User: The target is a PqqD family protein: MEPIASPTRSDLLQKINEKKYRVNSDYLLREIAGEYAIIPVGTACQISNAVMVPNDTAAFLWNAFQQPRTISEVVAQALEEYEAAEDTIQNSALNFVHDTLRYALLEEVISL
The starting design is an antibody Fv: VH: QVQLQESGPGLVKPSQTLSLTCSFSGFSISKSVFNIGWIRQPSGKGLEWLAYINSIGLIDYNPSLKSRLTISKDTSKNQVSLKITSVTAADTAVYFCARQTTDLRAYWGQGTLVTVSS VL: DIQMTQSTSSLSASVGDRVTITCRASQRVEYYVAWYQQKPGKAVKLLIYYAVLLASGVPSRFSGSGSGTDYTLTISSLQQEDFATYFCQQHYSYPYTFGQGTKLEIK

The two are predicted to dock like this:
């Protein structure tokens, strides 16, 4: 009996890259006193009032997902603006999406 | 080479505050996407997750310990710290910091033993 | 909280054996399961992440599988250096909980 092949990292990345994501509009990125802050508003205020202070890369990725974007599109944008290896940028974008989806800071945008 | 190293006091008296520091090399918490967790292991027992901080600024604590925990970052020193107030013998453990992600190689420090004793 | 249960606390096997360690989540965790190896006096080592992906530098004899609530770590041909304790962890939902551990003892 032939073993069933497990999905590779490339297979999983391909499936994730088929989807578009957008930051949850109930969280606003603002600059306050020279620092970025992500502030819950609307319904999110009722769940949590904690202000989040992103680092520069997290703020960049947050802004890149202000419009519905795939991970590949955001990686392409980041490659134009950052002097980092592509796999480093890809890993950063994947981790950002994973972390933000888990806490409902990012949402999948479903096509019509 | 990504490396994490814990630093702690070794010995703490009951009722005092335990302070731990995780120092990083091979990545920068000011510039990288990261998630850093603190985990502890009492001798001969399982792993207990304590606290989490990430590059977005999200902070989360184990609910059973939340009132005693404070996690913070110091970007200028490239460090993450954990404080545990009002310690008892139950807080004696090896404490680990770890970078935990789905698609990066997870990295754990070697651990630092903290003993709570009179 | 999501409970992760490793029903076997210790397991004895011989070099060359195929070893399977299981982990059951109290609810669906959508592949957000990691497997770790811990040896006395050594750092905890990630083996498998996202339930099925082999971490860098980990020998190909290690593999992960599962879905929903049931996840498995497999060592296809046990080696002397695989004597260790193995933990699963879910990071689907906070708090990110661990299984109790399975100690693998070589006969």
């Amino acid at each position: 009996m032939e073993p069933i092949a497990s999905p590779t990292r490339s297979d999983l990345l391909q499936k994730i890259n088929e989807k578009k994501y957008r930051v949850n509009s109930d969280y606003l990125l603002r600059e306050i006193a020279g620092e970025y802050a992500i502030i819950p508003v609307g319904t999110a205020c009722q769940i949590s009032n904690a202000v989040m202070v992103p680092n520069d890369t997290a703020a960049f990725l947050w802004n890149a997902f202000q419009q519905p974007r795939t991970i590949s599109e955001v990686v392409a944008q980041a490659l134009e603006e950052y002097e980092a290896a592509e796999d480093t940028i890809q890993n950063s974008a994947l981790n950002f999406v994973h972390d933000t989806l888990r806490y409902a800071l990012l949402e999948e945008v479903i096509s019509l | 080479q990504v490396q994490l190293q814990e630093s702690g006091p070794g010995l703490v008296k009951p009722s005092q505050t335990l302070s731990l520091t995780c120092s990083f090399s091979g990545f920068s918490i000011s510039k990288s996407v990261f998630n850093i967790g603190w985990i502890r292991q009492p001798s001969g027992k399982g792993l207990e997750w304590l606290a989490y901080i990430n590059s977005i600024g999200l902070i989360d604590y184990n609910p059973s310990l939340k009132s005693r925990l404070t996690i913070s970052k110091d970007t200028s020193k490239n460090q993450v710290s954990l404080k545990i107030t009002s310690v008892t013998a139950a807080d004696t453990a090896v404490y680990f910091c770890a970078r935990q992600t789905t698609d990066l190689r997870a990295y754990w420090g070697q651990g630092t033993l903290v003993t709570v004793s009179s | 909280d999501i409970q992760m249960t490793q029903s076997t606390s210790s397991l004895s096997a011989s070099v060359g054996d195929r070893v399977t360690i299981t982990c059951r989540a109290s609810q669906r965790v959508e592949y957000y399961v990691a497997w770790y190896q811990q040896k006395p006096g050594k750092a905890v080592k990630l083996l498998i992440y996202y339930a099925v992906l082999l971490a860098s530098g980990v020998p190909s004899r290690f593999s992960g599988s599962g879905s929903g609530t049931d996840y498995t770590l497999t060592i296809s041909s046990l080696q002397q250096e695989d004597f260790a304790t193995y933990f699963c962890q879910q990071h689907y939902s906070y708090p990110y909980t661990f299984g109790q551990g399975t100690k693998l003892e070589i006969k």
How does it sit on the target?

Model: Binder residues carry VH or VL here, target residues go unprefixed, and numbering is sequential along each chain. The backbones of CDR-H1 and CDR-H2 hydrogen-bond to the target around N55. VH V33 rests against S92, VH I56 against F96 and T100, and CDR-H3 against N95 and H98. VH N35 bonds to D99, while VL reaches R102, Y103 and the N-terminal stretch. All structures and outcomes here are computed, not measured.

User: Is VH L104Y likely to hurt the interaction?

Model: No, predicted binding stays about the same, so the starting design remains the incumbent. Leucine in this CDR-H3 position lies against N91 and N95, whereas tyrosine finds no steady partner. A new hydrogen bond from VH T101 to N95 may compensate.

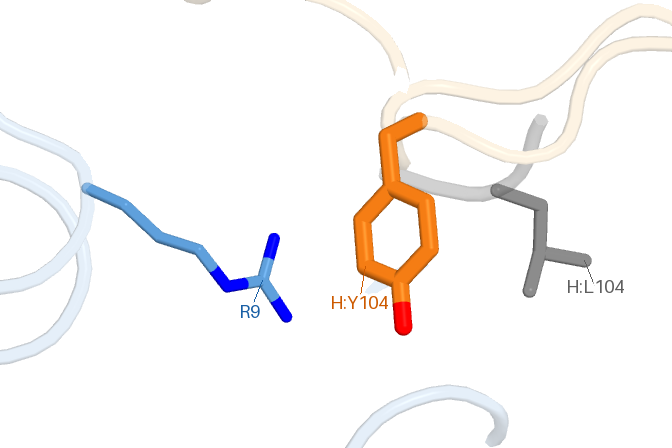
VH L104Y near R9, with the old binder overlaid on the new pose, the old side chain gray, the new one orange and the target residue blue. These views use one predicted model apiece and draw its polar contacts as dashes; the text counts only contacts that most of the models share.

User: Is VH V33I an upgrade over the incumbent?

Model: Yes, it is a predicted upgrade and becomes the incumbent. Valine in this CDR-H1 position packs only against S92, while isoleucine also reaches T57, A58, L61, N95 and F96. Its extra carbon probably fills space between two helical stretches of the target.

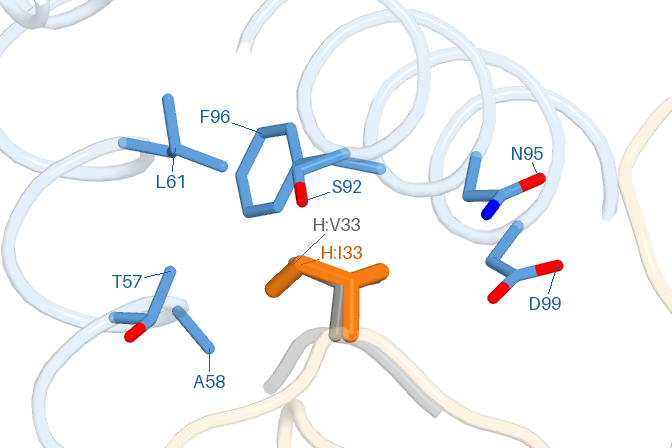
VH V33I among T57, A58, L61, S92, N95 and F96.

User: True or false: the VH I56F candidate and the incumbent bind about equally?

Model: False; it is predicted to bind worse and is dropped. The ring keeps this CDR-H2 position's contacts with F96 and T100 and adds I38, M52, P54 and A58, while its backbone bonds to V53. However, hydrogen bonds from framework residue VH K73 to V53 and from VL H91 to R102 disappear. The added bulk may disturb the surrounding fit.

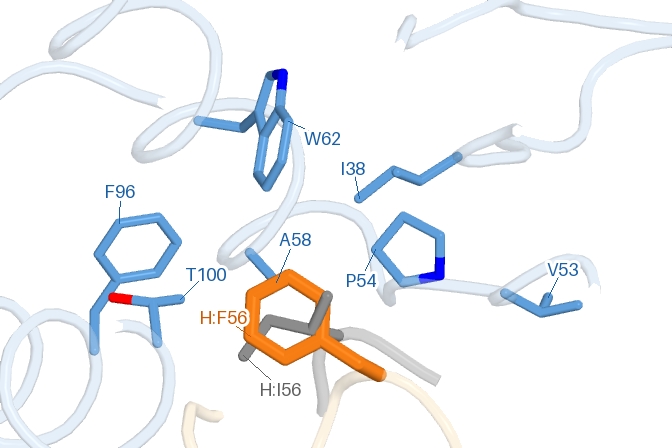
VH I56F with I38, V53, P54, A58, F96 and T100.

User: How would you describe the impact of VH K31S?

Model: Most likely negligible, and the incumbent stays. Lysine and serine both bond to T57 through the CDR-H1 backbone, which probably explains why the side chain matters little.

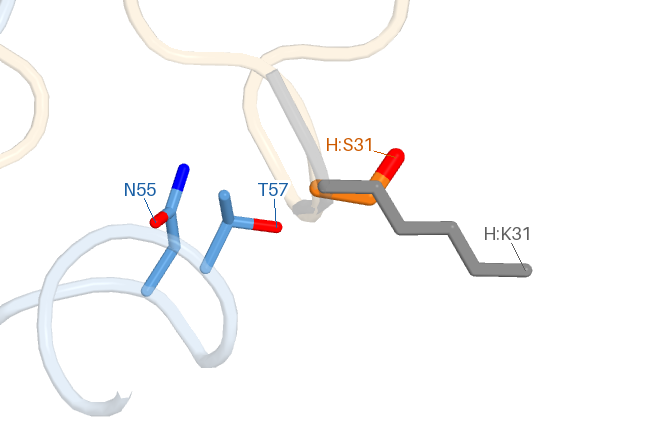
VH K31S beside N55 and T57.

User: With VH G57W, would the complex be more or less stable?

Model: Less stable, by prediction, so glycine stays. It only grazes M52, V53 and P54, whereas tryptophan leans on V53. Neighboring VH I56 trades F96 and T100 for V53 and P54, and VH K73 loses its bond to V53. Making room for tryptophan seems to pull CDR-H2 away from useful hydrophobic packing.

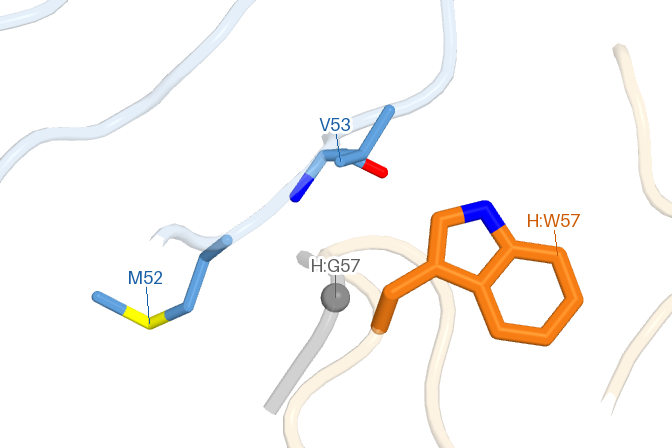
VH G57W beside M52 and V53.

User: Assess whether VH I33V, VH S55R and VH L104I together damage binding.

Model: They do; predicted binding suffers greatly, and the candidate is rejected. In the incumbent, VH I33 nestles between helices, VH S55 pairs backbones with N55, and VH L104 has no steady contact. The candidate cannot be placed reliably, so its contacts are unknown. Reverting to valine probably costs something, but the blame cannot be apportioned.

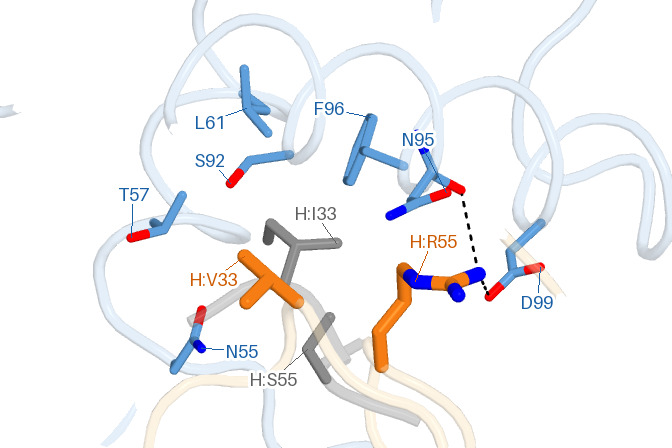
VH I33V and VH S55R with N55, T57, L61, S92 and F96.

User: Is VH F34P likely to hurt the interaction?

Model: Yes, the predicted harm is large, so phenylalanine stays. It only brushes N55 and D99, so direct contacts do not explain the loss, and the proline candidate has no trustworthy pose. Proline removes an aromatic ring and a backbone NH and restricts the chain, which may distort CDR-H1.

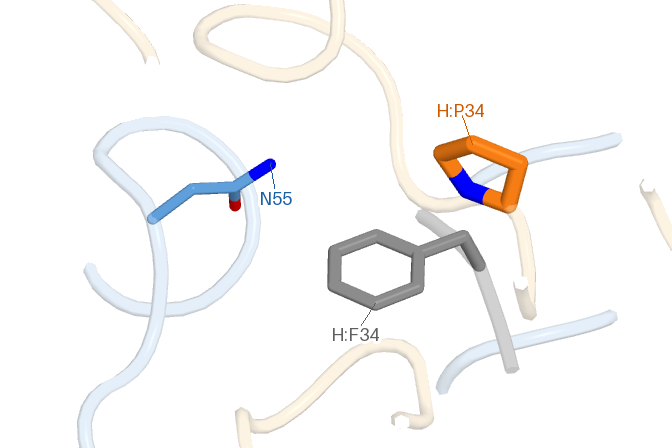
VH F34P near N55.

User: Is VL Y94L an upgrade?

Model: No, it is predicted to be a sideways move and is not kept. Both residues rest against Y103 from CDR-L3, suggesting that this contact needs neither the tyrosine ring nor its hydroxyl.

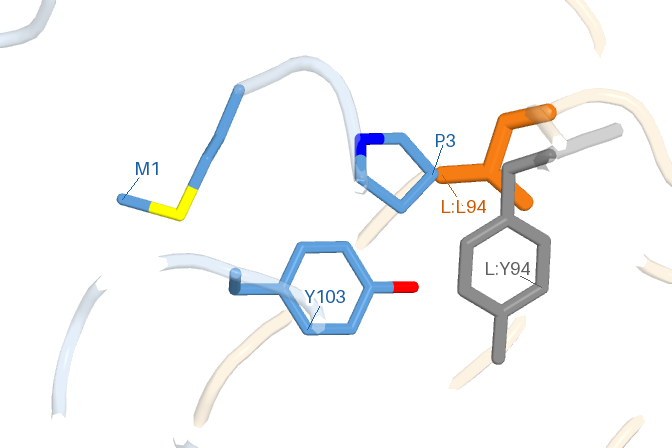
VL Y94L with M1, P3 and Y103.

User: True or false: a candidate with VH N35S, VH I56F and VH T102V binds about as well as the incumbent?

Model: False; predicted binding is worse, and the incumbent holds. VH S35 loses asparagine's bond to D99, and VH F56 again spreads toward I38 and M52. VH V102 keeps H98 but, lacking threonine's hydroxyl, cannot make its side-chain bond to N95; the backbone bond and packing there go too. Only VH I56F has been seen to hurt alone, so the others' shares are unclear.

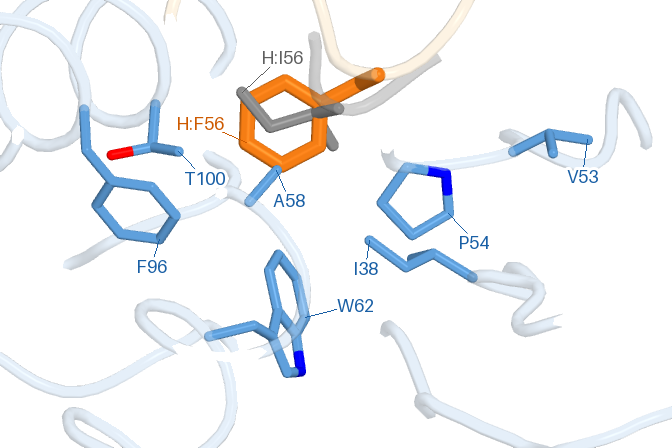
VH I56F in this combination, with I38, V53, F96 and T100.

User: What impact does VH I33L have on binding?

Model: Strongly negative, most likely, so isoleucine stays. Leucine retains T57, A58, L61 and S92 but misses N95 and F96. Backbone bonds from VH T102 to N95 and VL H91 to R102 also vanish, and new bonds from VH Y52 and VH N54 to D99 do not rescue it. Since the two residues are isomers, this pocket appears to select for branching as well as size.

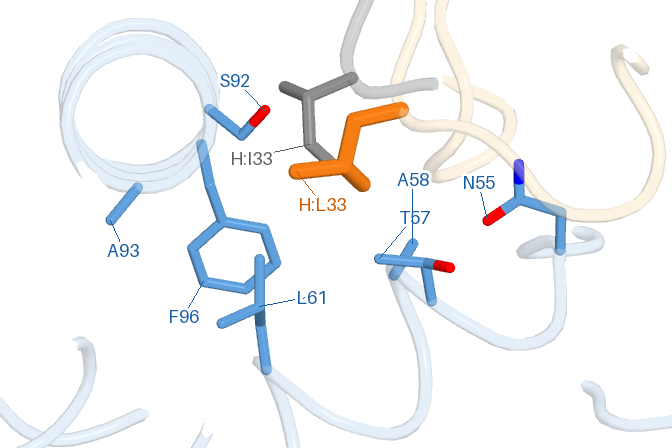
VH I33L among T57, A58, L61, S92 and F96.

User: Would VH S30Y make the complex more or less stable?

Model: It is modelled as about equally stable, leaving the incumbent in place. Serine and tyrosine both merely skim N55 and D56, so the ring apparently finds little to grip. VL Y92 loses its backbone bond to R102 without evident cost.

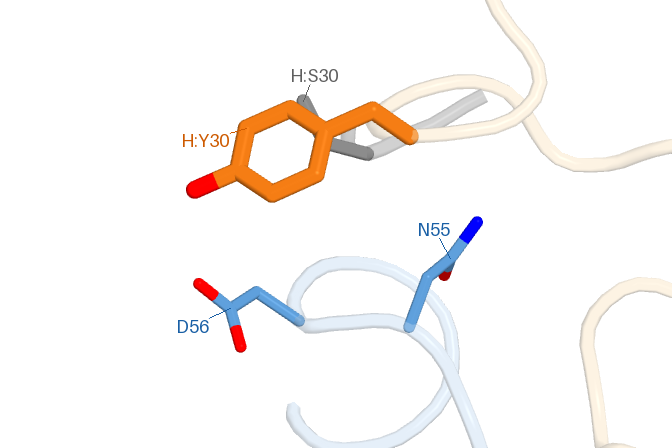
VH S30Y beside N55 and D56.

User: Assess whether VH K31N damages binding.

Model: It doesn't; predicted binding is steady, and the incumbent is unchanged. Asparagine keeps the backbone bond to T57, as lysine and serine do. VL H91 and VL Y92 both lose backbone bonds to R102, suggesting that these are not decisive.

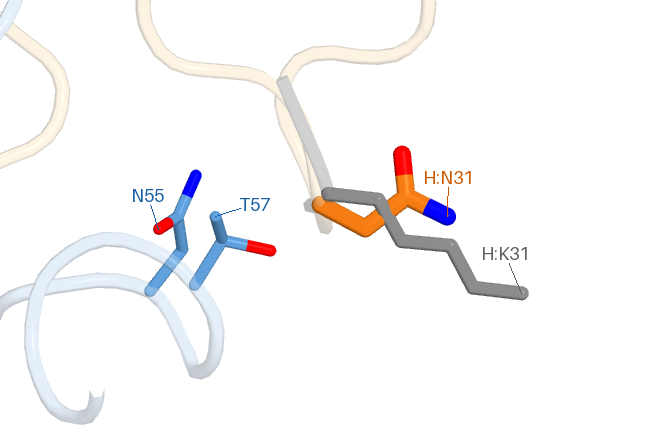
VH K31N beside N55 and T57.

User: Are VL H91S, VL Y94I and VL Y96F together likely to hurt?

Model: No, they are predicted to help, and this candidate becomes the incumbent. VL S91 preserves histidine's backbone bond to R102. VL I94 gives up tyrosine's packing against Y103 and lightly touches M1, E2 and P3. VL F96 exchanges bonding and packing with R102 for packing against P3, a natural partner for an aromatic ring. CDR-L3 may benefit from engaging the target's N-terminus, but no single substitution can take the credit.

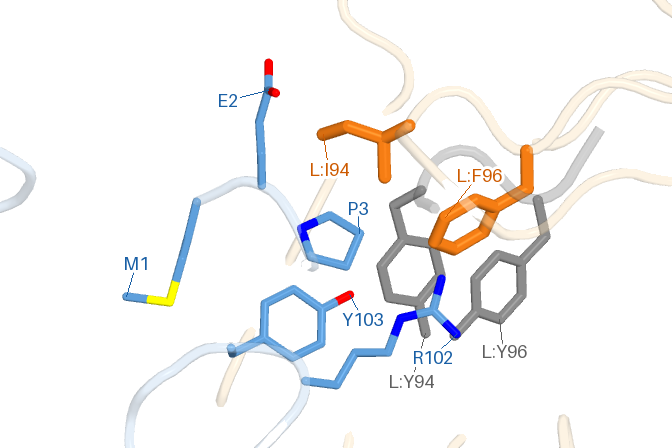
VL Y96F and VL Y94I with M1, E2, P3, R102 and Y103.

User: Is combining VH I56F, VH T101A and VL L53F an upgrade?

Model: No, it is a large predicted downgrade and is discarded. VH F56 again reaches beyond F96 and T100 to I38 and M52. VH position 101 has no steady contact before or after, and VL position 53 goes from none to grazing L94. The binder shifts, with VH I33 losing F96 and VH T102 losing H98. VH I56F plausibly contributes, though it may not explain the whole drop.

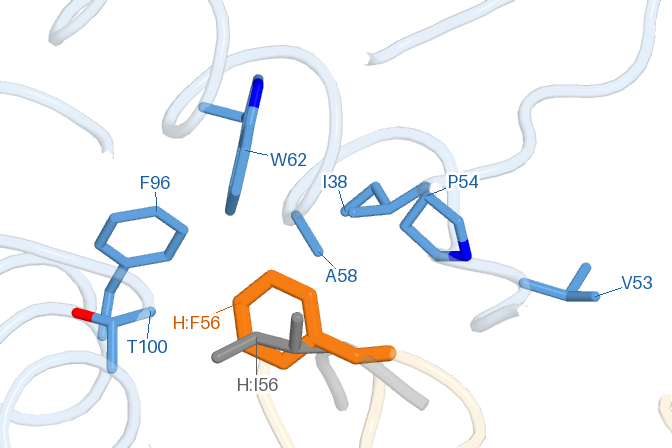
VH I56F in this candidate, with I38, V53, A58, F96 and T100.

User: True or false: the VH N35T candidate and the incumbent bind about equally?

Model: False; it is predicted to bind better and takes over as incumbent. Asparagine hydrogen-bonds to D99, which threonine scarcely reaches, so the local contact does not explain the gain. Elsewhere, VH Y52 replaces VH D60 in bonding to Y103, and VL S93 and the VL I94 backbone gain bonds to E2. The benefit may therefore be indirect.

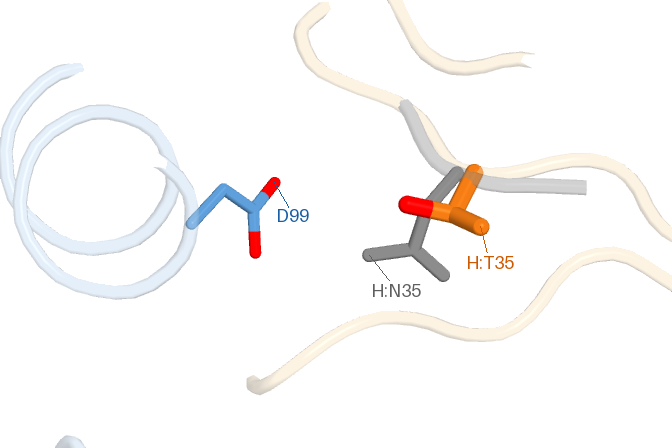
VH N35T near D99.

User: How would you describe the impact of VH S55R, VL Y50R and VL S91M together?

Model: Very negative, most likely, and none is kept. In the incumbent, VH S55 and VL S91 make backbone bonds to N55 and R102 respectively, and VL Y50 lies against T8. No dependable pose emerges for the candidate. Long side chains may crowd the serine sites; VH S55R appears in both combinations that lack a reliable pose, but is never tried alone.

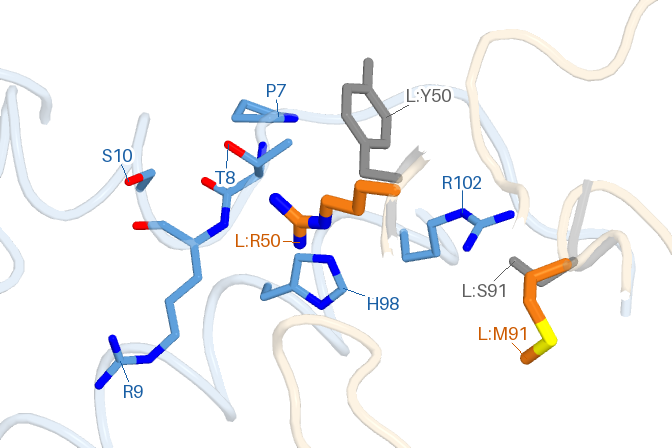
VL Y50R and VL S91M, overlaid on the earlier design's pose, with T8, R9, H98 and R102.

User: With VH S32D, VH Y52F and VH D103Y, would the complex be more or less stable?

Model: Less stable, by prediction, so the incumbent stands. VH D32 keeps serine's backbone bond to N55. VH F52 still lies against Y103 but lacks the hydroxyl to bond to it. VH Y103 engages L94, N95 and H98, where aspartate only grazed R9. Meanwhile VH L58 and VH D60 lose M1, and VL Y32 loses A5. These losses may outweigh the new packing, though the substitutions cannot be separated.

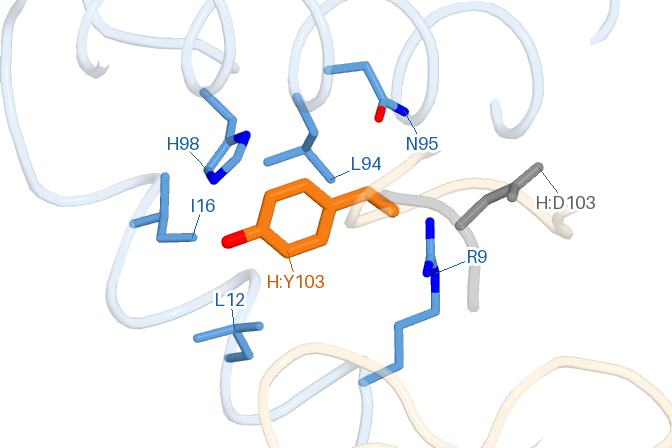
VH D103Y with R9, L12, L94, N95 and H98.

User: Which design is best overall, and what does this target want?

Model: The best carries VH V33I, VH N35T, VL H91S, VL Y94I and VL Y96F. It is predicted to bind far better than the start, with a confidently modelled interface.

Its sequence is: VH: QVQLQESGPGLVKPSQTLSLTCSFSGFSISKSIFTIGWIRQPSGKGLEWLAYINSIGLIDYNPSLKSRLTISKDTSKNQVSLKITSVTAADTAVYFCARQTTDLRAYWGQGTLVTVSS VL: DIQMTQSTSSLSASVGDRVTITCRASQRVEYYVAWYQQKPGKAVKLLIYYAVLLASGVPSRFSGSGSGTDYTLTISSLQQEDFATYFCQQSYSIPFTFGQGTKLEIK

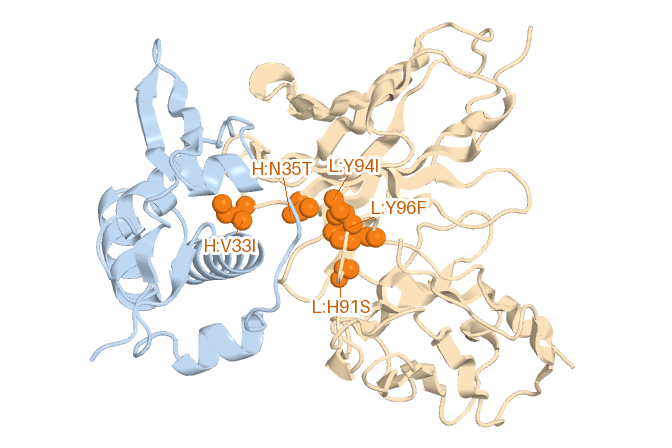
The final complex, with the target pale blue, the binder pale orange and side chains that differ from the start as orange spheres.

The predictions favor closely fitted hydrophobic side chains: isoleucine at VH 33, among L61, S92 and F96, and isoleucine at VH 56, against F96 and T100. Around them, VH 29 to 32 and VH S55 hold N55 through T57 by backbone bonds, and the side chains tried at VH 30 and 31 make little difference.

They also favor threonine at VH 35 and, as a set, serine, isoleucine and phenylalanine at VL 91, 94 and 96, contacting R102, E2 and P3. The best design keeps tyrosine at VH 52, bonded to Y103.

They disfavor leucine or valine at VH 33, proline at VH 34, phenylalanine at VH 56 and tryptophan in place of VH G57, while arginine at VH 55 remains suspect. On this surface, shape appears to matter more than simply adding contacts.